# Minibinder variants against a MoaF-like domain-containing protein

Target sequence: MNASTRRPPFAGKTFEVRYDGLTALNAYDEDGRHMRYAITDGPYAGATGEVEYTWQPVAADTYAIAWQEADRATVVHIDDFAAGTSRTFFTAASLDFHRLDGSLRAV

Starting minibinder, 84 residues: SMEDALREIEAYIDYMKREFPDKADVLEVIKGAFRRAVQRRGAGAEELLKMARNYAPVLEAVGLSKKARKDFYRNLRRAILANA

A model of the two together, with the target as the first chain:
Amino acid sequence: MNASTRRPPFAGKTFEVRYDGLTALNAYDEDGRHMRYAITDGPYAGATGEVEYTWQPVAADTYAIAWQEADRATVVHIDDFAAGTSRTFFTAASLDFHRLDGSLRAV
Amino acid sequence: SMEDALREIEAYIDYMKREFPDKADVLEVIKGAFRRAVQRRGAGAEELLKMARNYAPVLEAVGLSKKARKDFYRNLRRAILANA
């Protein structure tokens, strides 16, 4: 199968993700390559960005979704779209490592 | 007061939900963000203006027109500055 013609089922959809101390809107573009986010709660509320992500299925309705921020921080999500759960591994540009567990829902 | 600004912001977002019912869930999330900023964190005018500017790209991504996004910022800015 030509991987360049595949798009994830979450392309073109928008989700609210909620972790302790952080809530965001993640809007996945139709192209299956770009996502725009807005932080809506927490100390960084009002922050926004656009990233190019990669993705792969890891189970039914569960995807690994990964990107790098403009400052080179790295983010890996494990998102279960059926159960509505999200786990995030975030390495800041400083190399500080964070794990966030929370929920996700379509909006 | 920023409570007065919030009331006007919420009223405008509620108007937008009626104008763009297919975007109502996203708009409700954004309304909640403004409410928490004022009521939970005590945000002042500068933080609220930053939020109003910064949410436009997400509104674009979900399909709101350029005019609707400009009107969003203009109306929220007016509410915030009138009550600063």
């Amino acid at each position: 199968m030509n991987a360049s013609t595949r798009r994830p089922p979450f392309a073109g959809k928008t989700f609210e993700v909620r972790y302790d101390g952080l809530t965001a809107l993640n809007a996945y573009d139709e192209d299956g390559r770009h996502m725009r986010y807005a932080i809506t709660d927490g100390p960084y509320a009002g922050a926004t960005g656009e990233v190019e992500y990669t993705w792969q299925p890891v189970a039914a309705d569960t995807y690994a979704i990964a990107w790098q921020e403009a400052d080179r921080a790295t983010v890996v999500h494990i998102d279960d779209f059926a159960a509505g759960t999200s786990r995030t591994f975030f390495t800041a540009a400083s190399l500080d490592f964070h794990r966030l567990d929370g929920s996700l829902r379509a909006v | 007061s920023m409570e007065d600004a919030l009331r006007e912001i919420e009223a405008y977002i509620d108007y937008m939900k009626r104008e763009f019912p297919d975007k109502a869930d996203v708009l409700e999330v954004i309304k909640g963000a403004f409410r928490r900023a004022v009521q939970r964190r005590g945000a002042g005018a500068e933080e609220l203006l930053k939020m109003a500017r910064n949410y436009a790209p997400v509104l674009e991504a979900v399909g709101l027109s350029k005019k609707a996004r400009k009107d969003f910022y203009r109306n929220l800015r007016r509410a915030i500055l009138a009550n600063a």

The site on the MoaF-like domain-containing protein consisted mostly of strands, with adjoining loops. Binder helix 2 lay against target E16, L25, T40, D41 and V107, while helix 3 reached target T14, L25, G46 and the stretch from R36 to T40. All structures and binding effects described here were predicted by computation, not measured.

Each candidate was made from, and compared with, the best design up to that point, called the parent sequence.

## Helices 2 and 3 across the strands

The replacement A33Y, in binder helix 2, ranked lower than the parent sequence. Alanine had rested against target T40, whereas the tyrosine candidate could not be placed reliably. A large ring may fit poorly where the helix approaches the strand so closely.

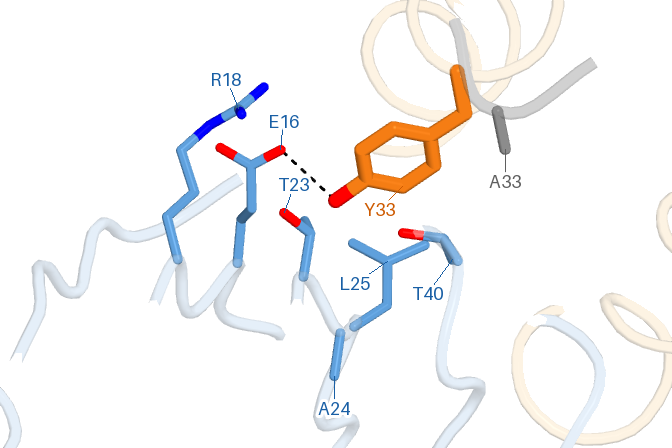
Binder A33Y near target E16, L25 and T40, with the old side chain in gray, the new one in orange and target residues in blue. Each close-up shows one of several predicted models, with close polar atoms joined by dashes; the text follows the consensus of the predictions, so the two can differ.

V58K, in helix 3, was disfavored by the calculation. Valine had contacted target L25, Y37 and A38, and with lysine the binding arrangement was uncertain. Burying a charge in this largely nonpolar patch was probably costly.

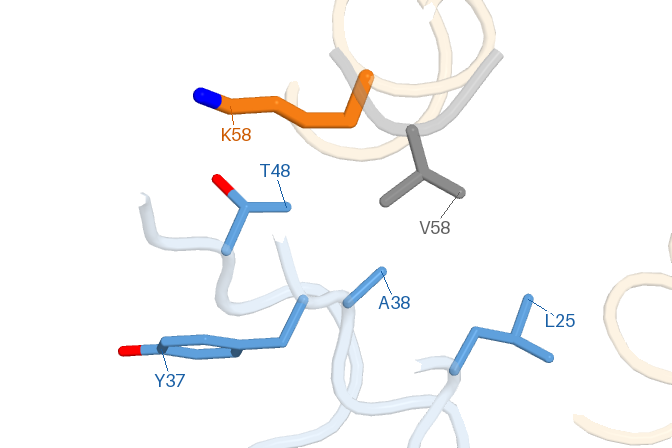
Binder V58K with target L25, Y37, A38 and T48.

With V62I, the modelled interaction got weaker. Valine had touched target T14, but no dependable placement emerged for the isoleucine candidate, so the contacts did not show why one extra carbon mattered.

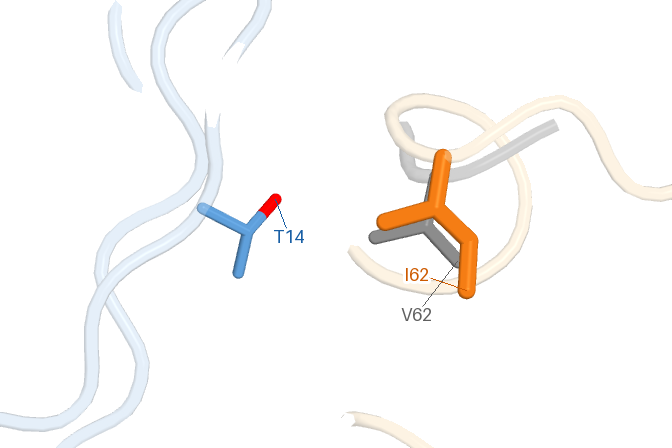
Binder V62I beside target T14.

N54Y was predicted to be damaging. The helix 3 asparagine had donated a hydrogen bond to the backbone of target G46, and the new geometry was unresolved. Tyrosine may have been too bulky so near the target's main chain.

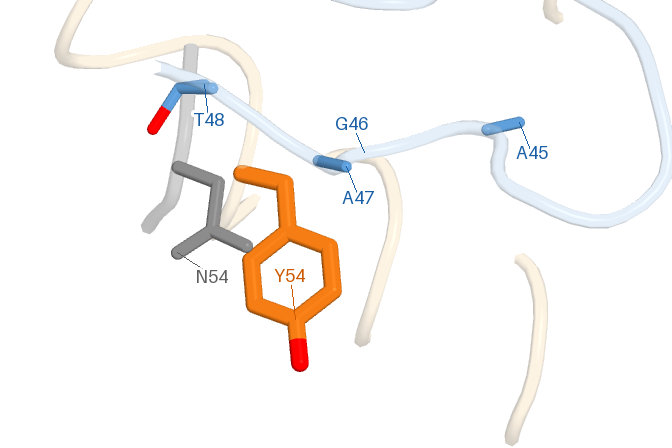
Binder N54Y with target A45, G46, A47 and T48.

R41L, in helix 2, ranked worse. Arginine had formed a salt bridge with target D41, which leucine cannot do. The candidate had no trustworthy bound position, however, so the loss could not be pinned on that bridge.

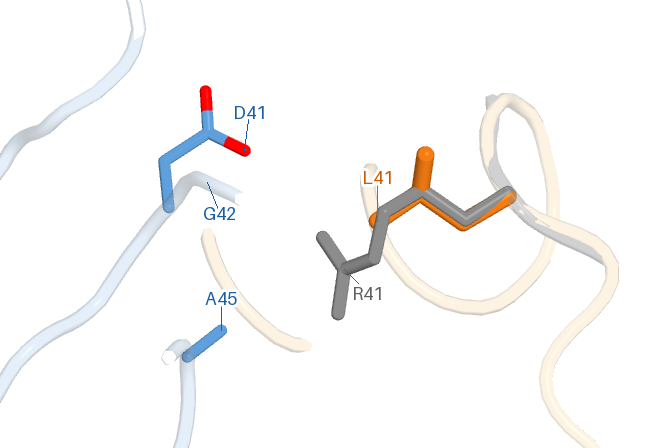
Binder R41L, overlaid on the earlier design's pose, with target D41, G42 and A45.

The calculation disfavored Y55S. In helix 3, tyrosine had covered target A38, T40 and G46 and hydrogen-bonded to the backbone of target I39. The serine candidate's placement was doubtful, plausibly because so short a side chain could not span that surface.

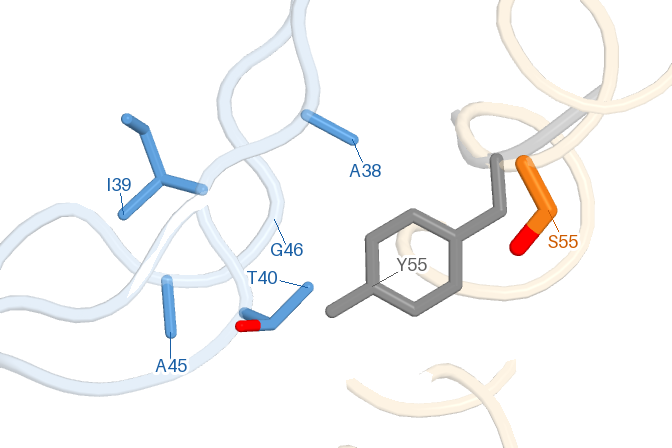
Binder Y55S with target A38, I39, T40 and G46.

N54T ranked lower, leaving the starting design as the parent sequence. The model was too uncertain to show whether threonine kept asparagine's hydrogen bond to the target G46 backbone, and the cause remained open.

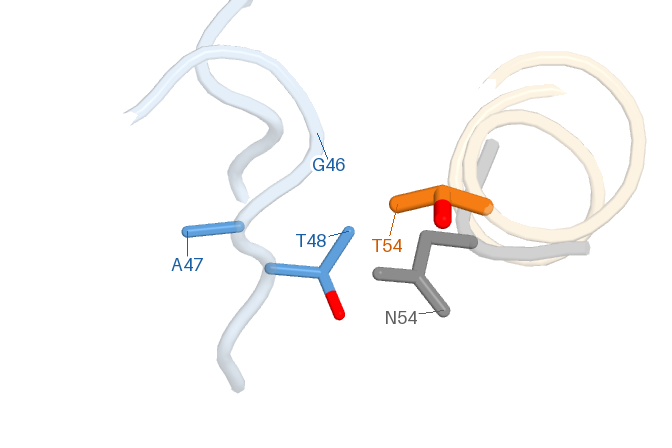
Binder N54T with target G46, A47 and T48.

## Helix 3 at target L25 and R36 to A38

E60H ranked far higher and was carried forward. Glutamate had made a salt bridge with target R36, whereas histidine only grazed that residue. The contacts did not explain so large a gain, but they showed that a modelled salt bridge need not be the best use of a position.

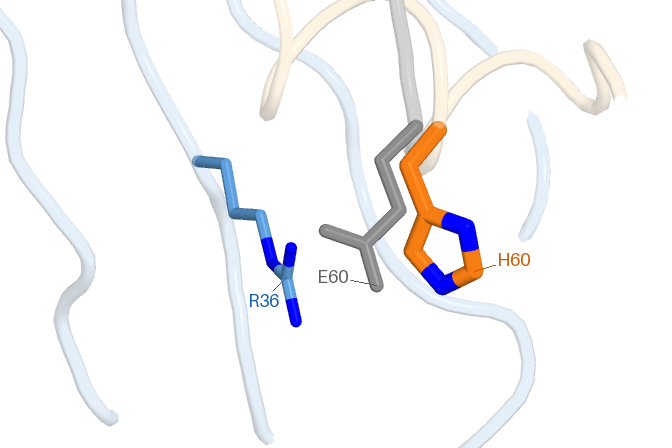
Binder E60H beside target R36.

On this new parent sequence, V58Y was predicted to be highly advantageous and was also kept. Valine here had reached only target A38. Tyrosine spread over target L25, R36, Y37 and A38 and hydrogen-bonded to the L25 backbone, suggesting that a ring filled the patch much better. Elsewhere, binder R41 gained a salt bridge with target D41, and binder V62 left target T14.

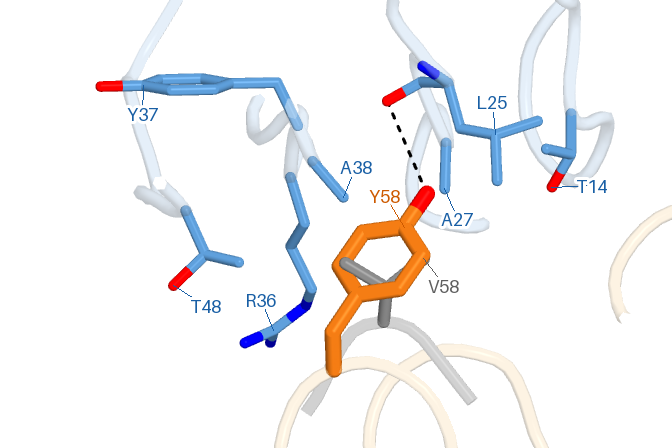
Binder V58Y with target L25, R36, Y37 and A38.

Together, P57G and Y58F were favored by the calculation, and both entered the parent sequence. Phenylalanine gave up the backbone hydrogen bond but retained the ring's packing and added target A27. Neither proline nor glycine at 57 held a steady target contact, though removing proline may have let helix 3 settle differently. Binder Y55 gained contact with target T40, while binder I30 lost its packing against target L25. The hydroxyl at 58 appeared dispensable, but neither replacement could be credited alone.

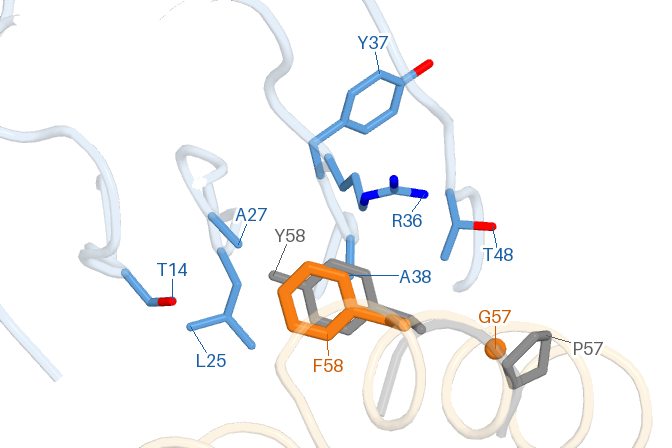
Binder Y58F and P57G with target L25, A27, R36, Y37 and A38.

## The rim from target E16 to G46

The helix 2 pair V29H and R36Y ranked worse. Histidine kept valine's contacts with target E16, L25 and T40 and added a hydrogen bond to E16. Binder R36 had hydrogen-bonded to the target T40 backbone and paired with target D41, whereas tyrosine simply lay against target G42. Binder R40 and R41 also lost their salt bridges to D41. Losing this charged cluster may have outweighed gains such as a bridge from binder D25 to target R105, although the replacements were not tested separately.

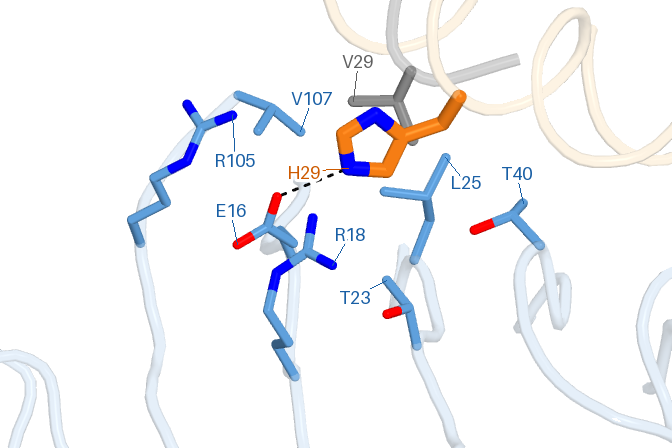
Binder V29H with target E16, L25, T40 and R105.

M51K, in helix 3, was predicted to be tolerated, with no clear gain, and was not kept. Methionine had only brushed target G46, while lysine lay along target A45 and G46 and hydrogen-bonded to the A45 backbone. Binder V62 regained target T14, and binder R41 lost its salt bridge. The added contacts evidently brought little net benefit.

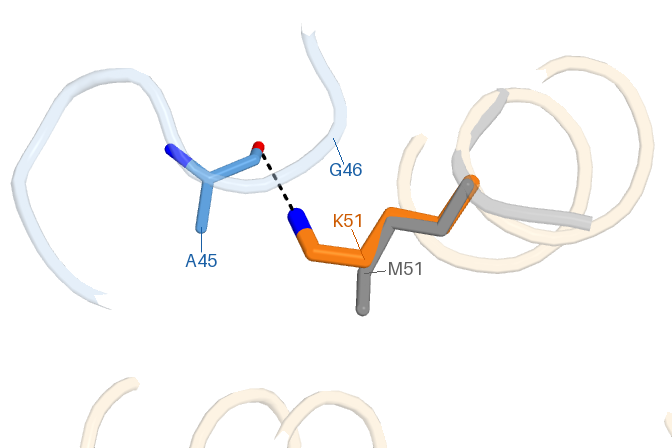
Binder M51K with target A45 and G46.

## The central strands and target D41

With V26L and F58A combined, the modelled interaction got much weaker. Leucine in helix 2 kept valine's contact with target V107 and added T14. Alanine at 58 scarcely reached target A38, giving up the ring's coverage of L25, A27, R36 and Y37. That vacated patch was the likeliest cause, consistent with the earlier gain from tyrosine, but V26L or an accompanying loss of the binder R41 salt bridge could have contributed.

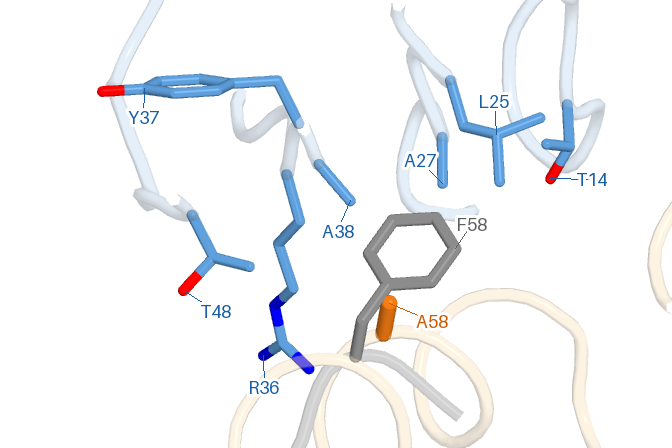
Binder F58A with target L25, A27, R36, Y37 and A38.

The candidate carrying I30V and R41G ranked about level with the parent sequence, which was retained. Both isoleucine and valine at 30 made only marginal contact with target L25. Glycine removed the salt bridge from position 41 to target D41, perhaps at little cost because binder R36 and R40 still engaged that aspartate.

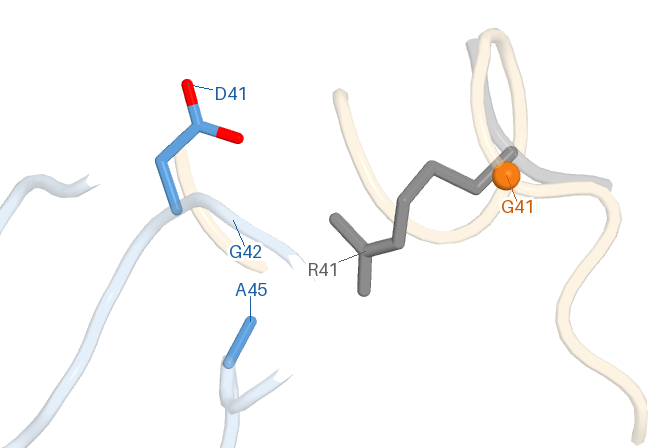
Binder R41G with target D41, G42 and A45.

## Around the target loop between D41 and G46

Y55V was predicted to be damaging. Tyrosine had lain across target A38, T40 and G46, with hydrogen bonds to the I39 and G46 backbones, while valine made no lasting contact. Binder R40 also lost its bridge to target D41. Taken with the serine result, this suggested that the position needed tyrosine's reach, though the roles of ring and hydroxyl were not separated.

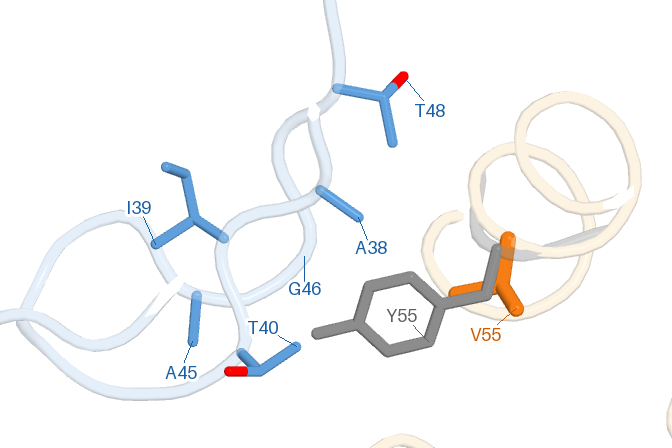
Binder Y55V with target A38, I39, T40 and G46.

N54Q left the modelled interaction essentially unchanged and was not adopted. Asparagine had hydrogen-bonded to the target G46 backbone and touched T48, whereas the longer glutamine touched G46 and hydrogen-bonded to T48. One polar contact seemed to substitute for another, even as binder R40 lost its salt bridge.

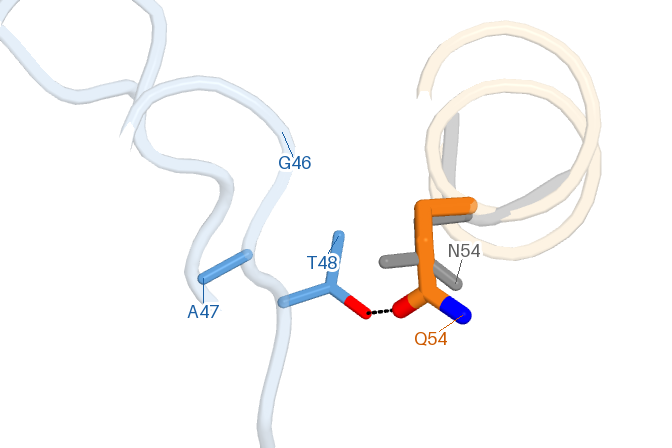
Binder N54Q with target G46, A47 and T48.

N54T, made this time in the current parent sequence, ranked about the same and was not carried forward. Threonine preserved the hydrogen bond to the target G46 backbone and sat against G46 and T48. Binder F58 gained target T14, while binder Y55 lost its packing against G46 and binder R40 its bridge to D41. This replacement had been disfavored in the starting design, so a better-anchored helix 3 may have absorbed the change more easily.

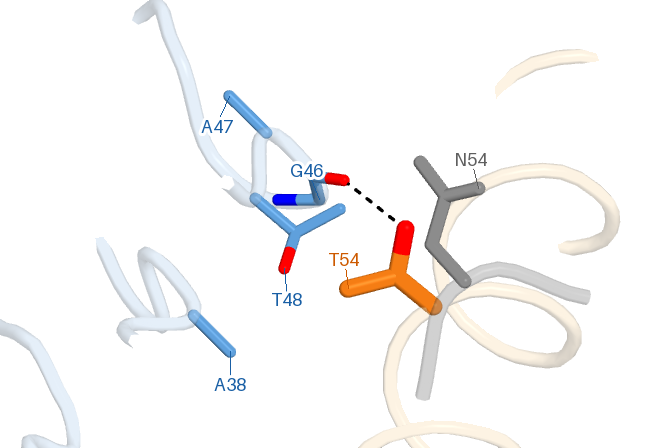
Binder N54T with target A38, G46, A47 and T48.

R41L, also repeated on this background, was predicted to be tolerated but did not displace the parent sequence. Leucine lost the salt bridge to target D41 and found no steady partner, while binder V62 picked up target T14. In contrast to the starting design, binder R40 now paired with D41 too, which may have made R41 expendable.

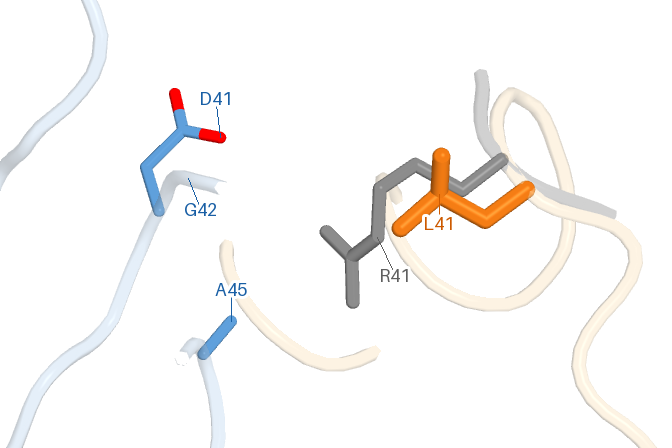
Binder R41L with target D41, G42 and A45.

## The whole interface

The best design carried P57G, V58F (by way of tyrosine) and E60H. It ranked far higher than the start, and its interface was predicted with confidence.

Final sequence: SMEDALREIEAYIDYMKREFPDKADVLEVIKGAFRRAVQRRGAGAEELLKMARNYAGFLHAVGLSKKARKDFYRNLRRAILANA

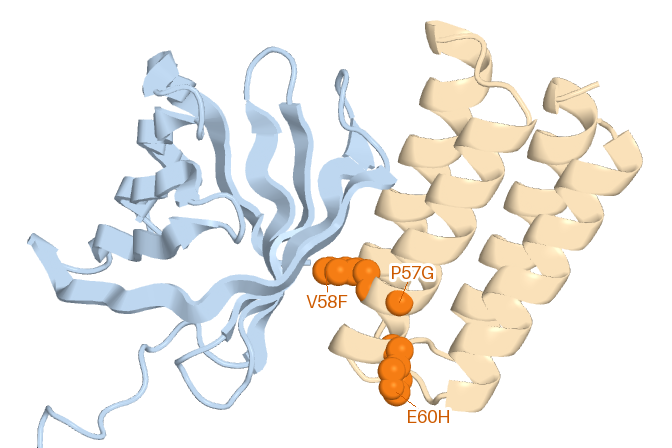
The final complex, with the target in pale blue, the binder in pale orange and side chains that differ from the start as orange spheres.

The predictions favored an interface carried by aromatic residues on binder helix 3: phenylalanine or tyrosine at 58, over target L25 and R36 to A38, and tyrosine at 55, reaching the target I39 and G46 backbones. Histidine was much preferred to glutamate at binder position 60, for no evident structural reason, and glycine at 57 was supported only together with F58. In the improved design, position 54 accepted modest polar side chains, and position 41 did not need its charge.

On helix 2, the favored design kept small nonpolar V29 and A33 against target T40, and binder R36 paired with target D41. The calculations argued against small residues at 55 or 58 and against combining V29H with R36Y. At least in the starting design, they also disfavored lysine at 58, tyrosine at 33 or 54, and isoleucine at 62.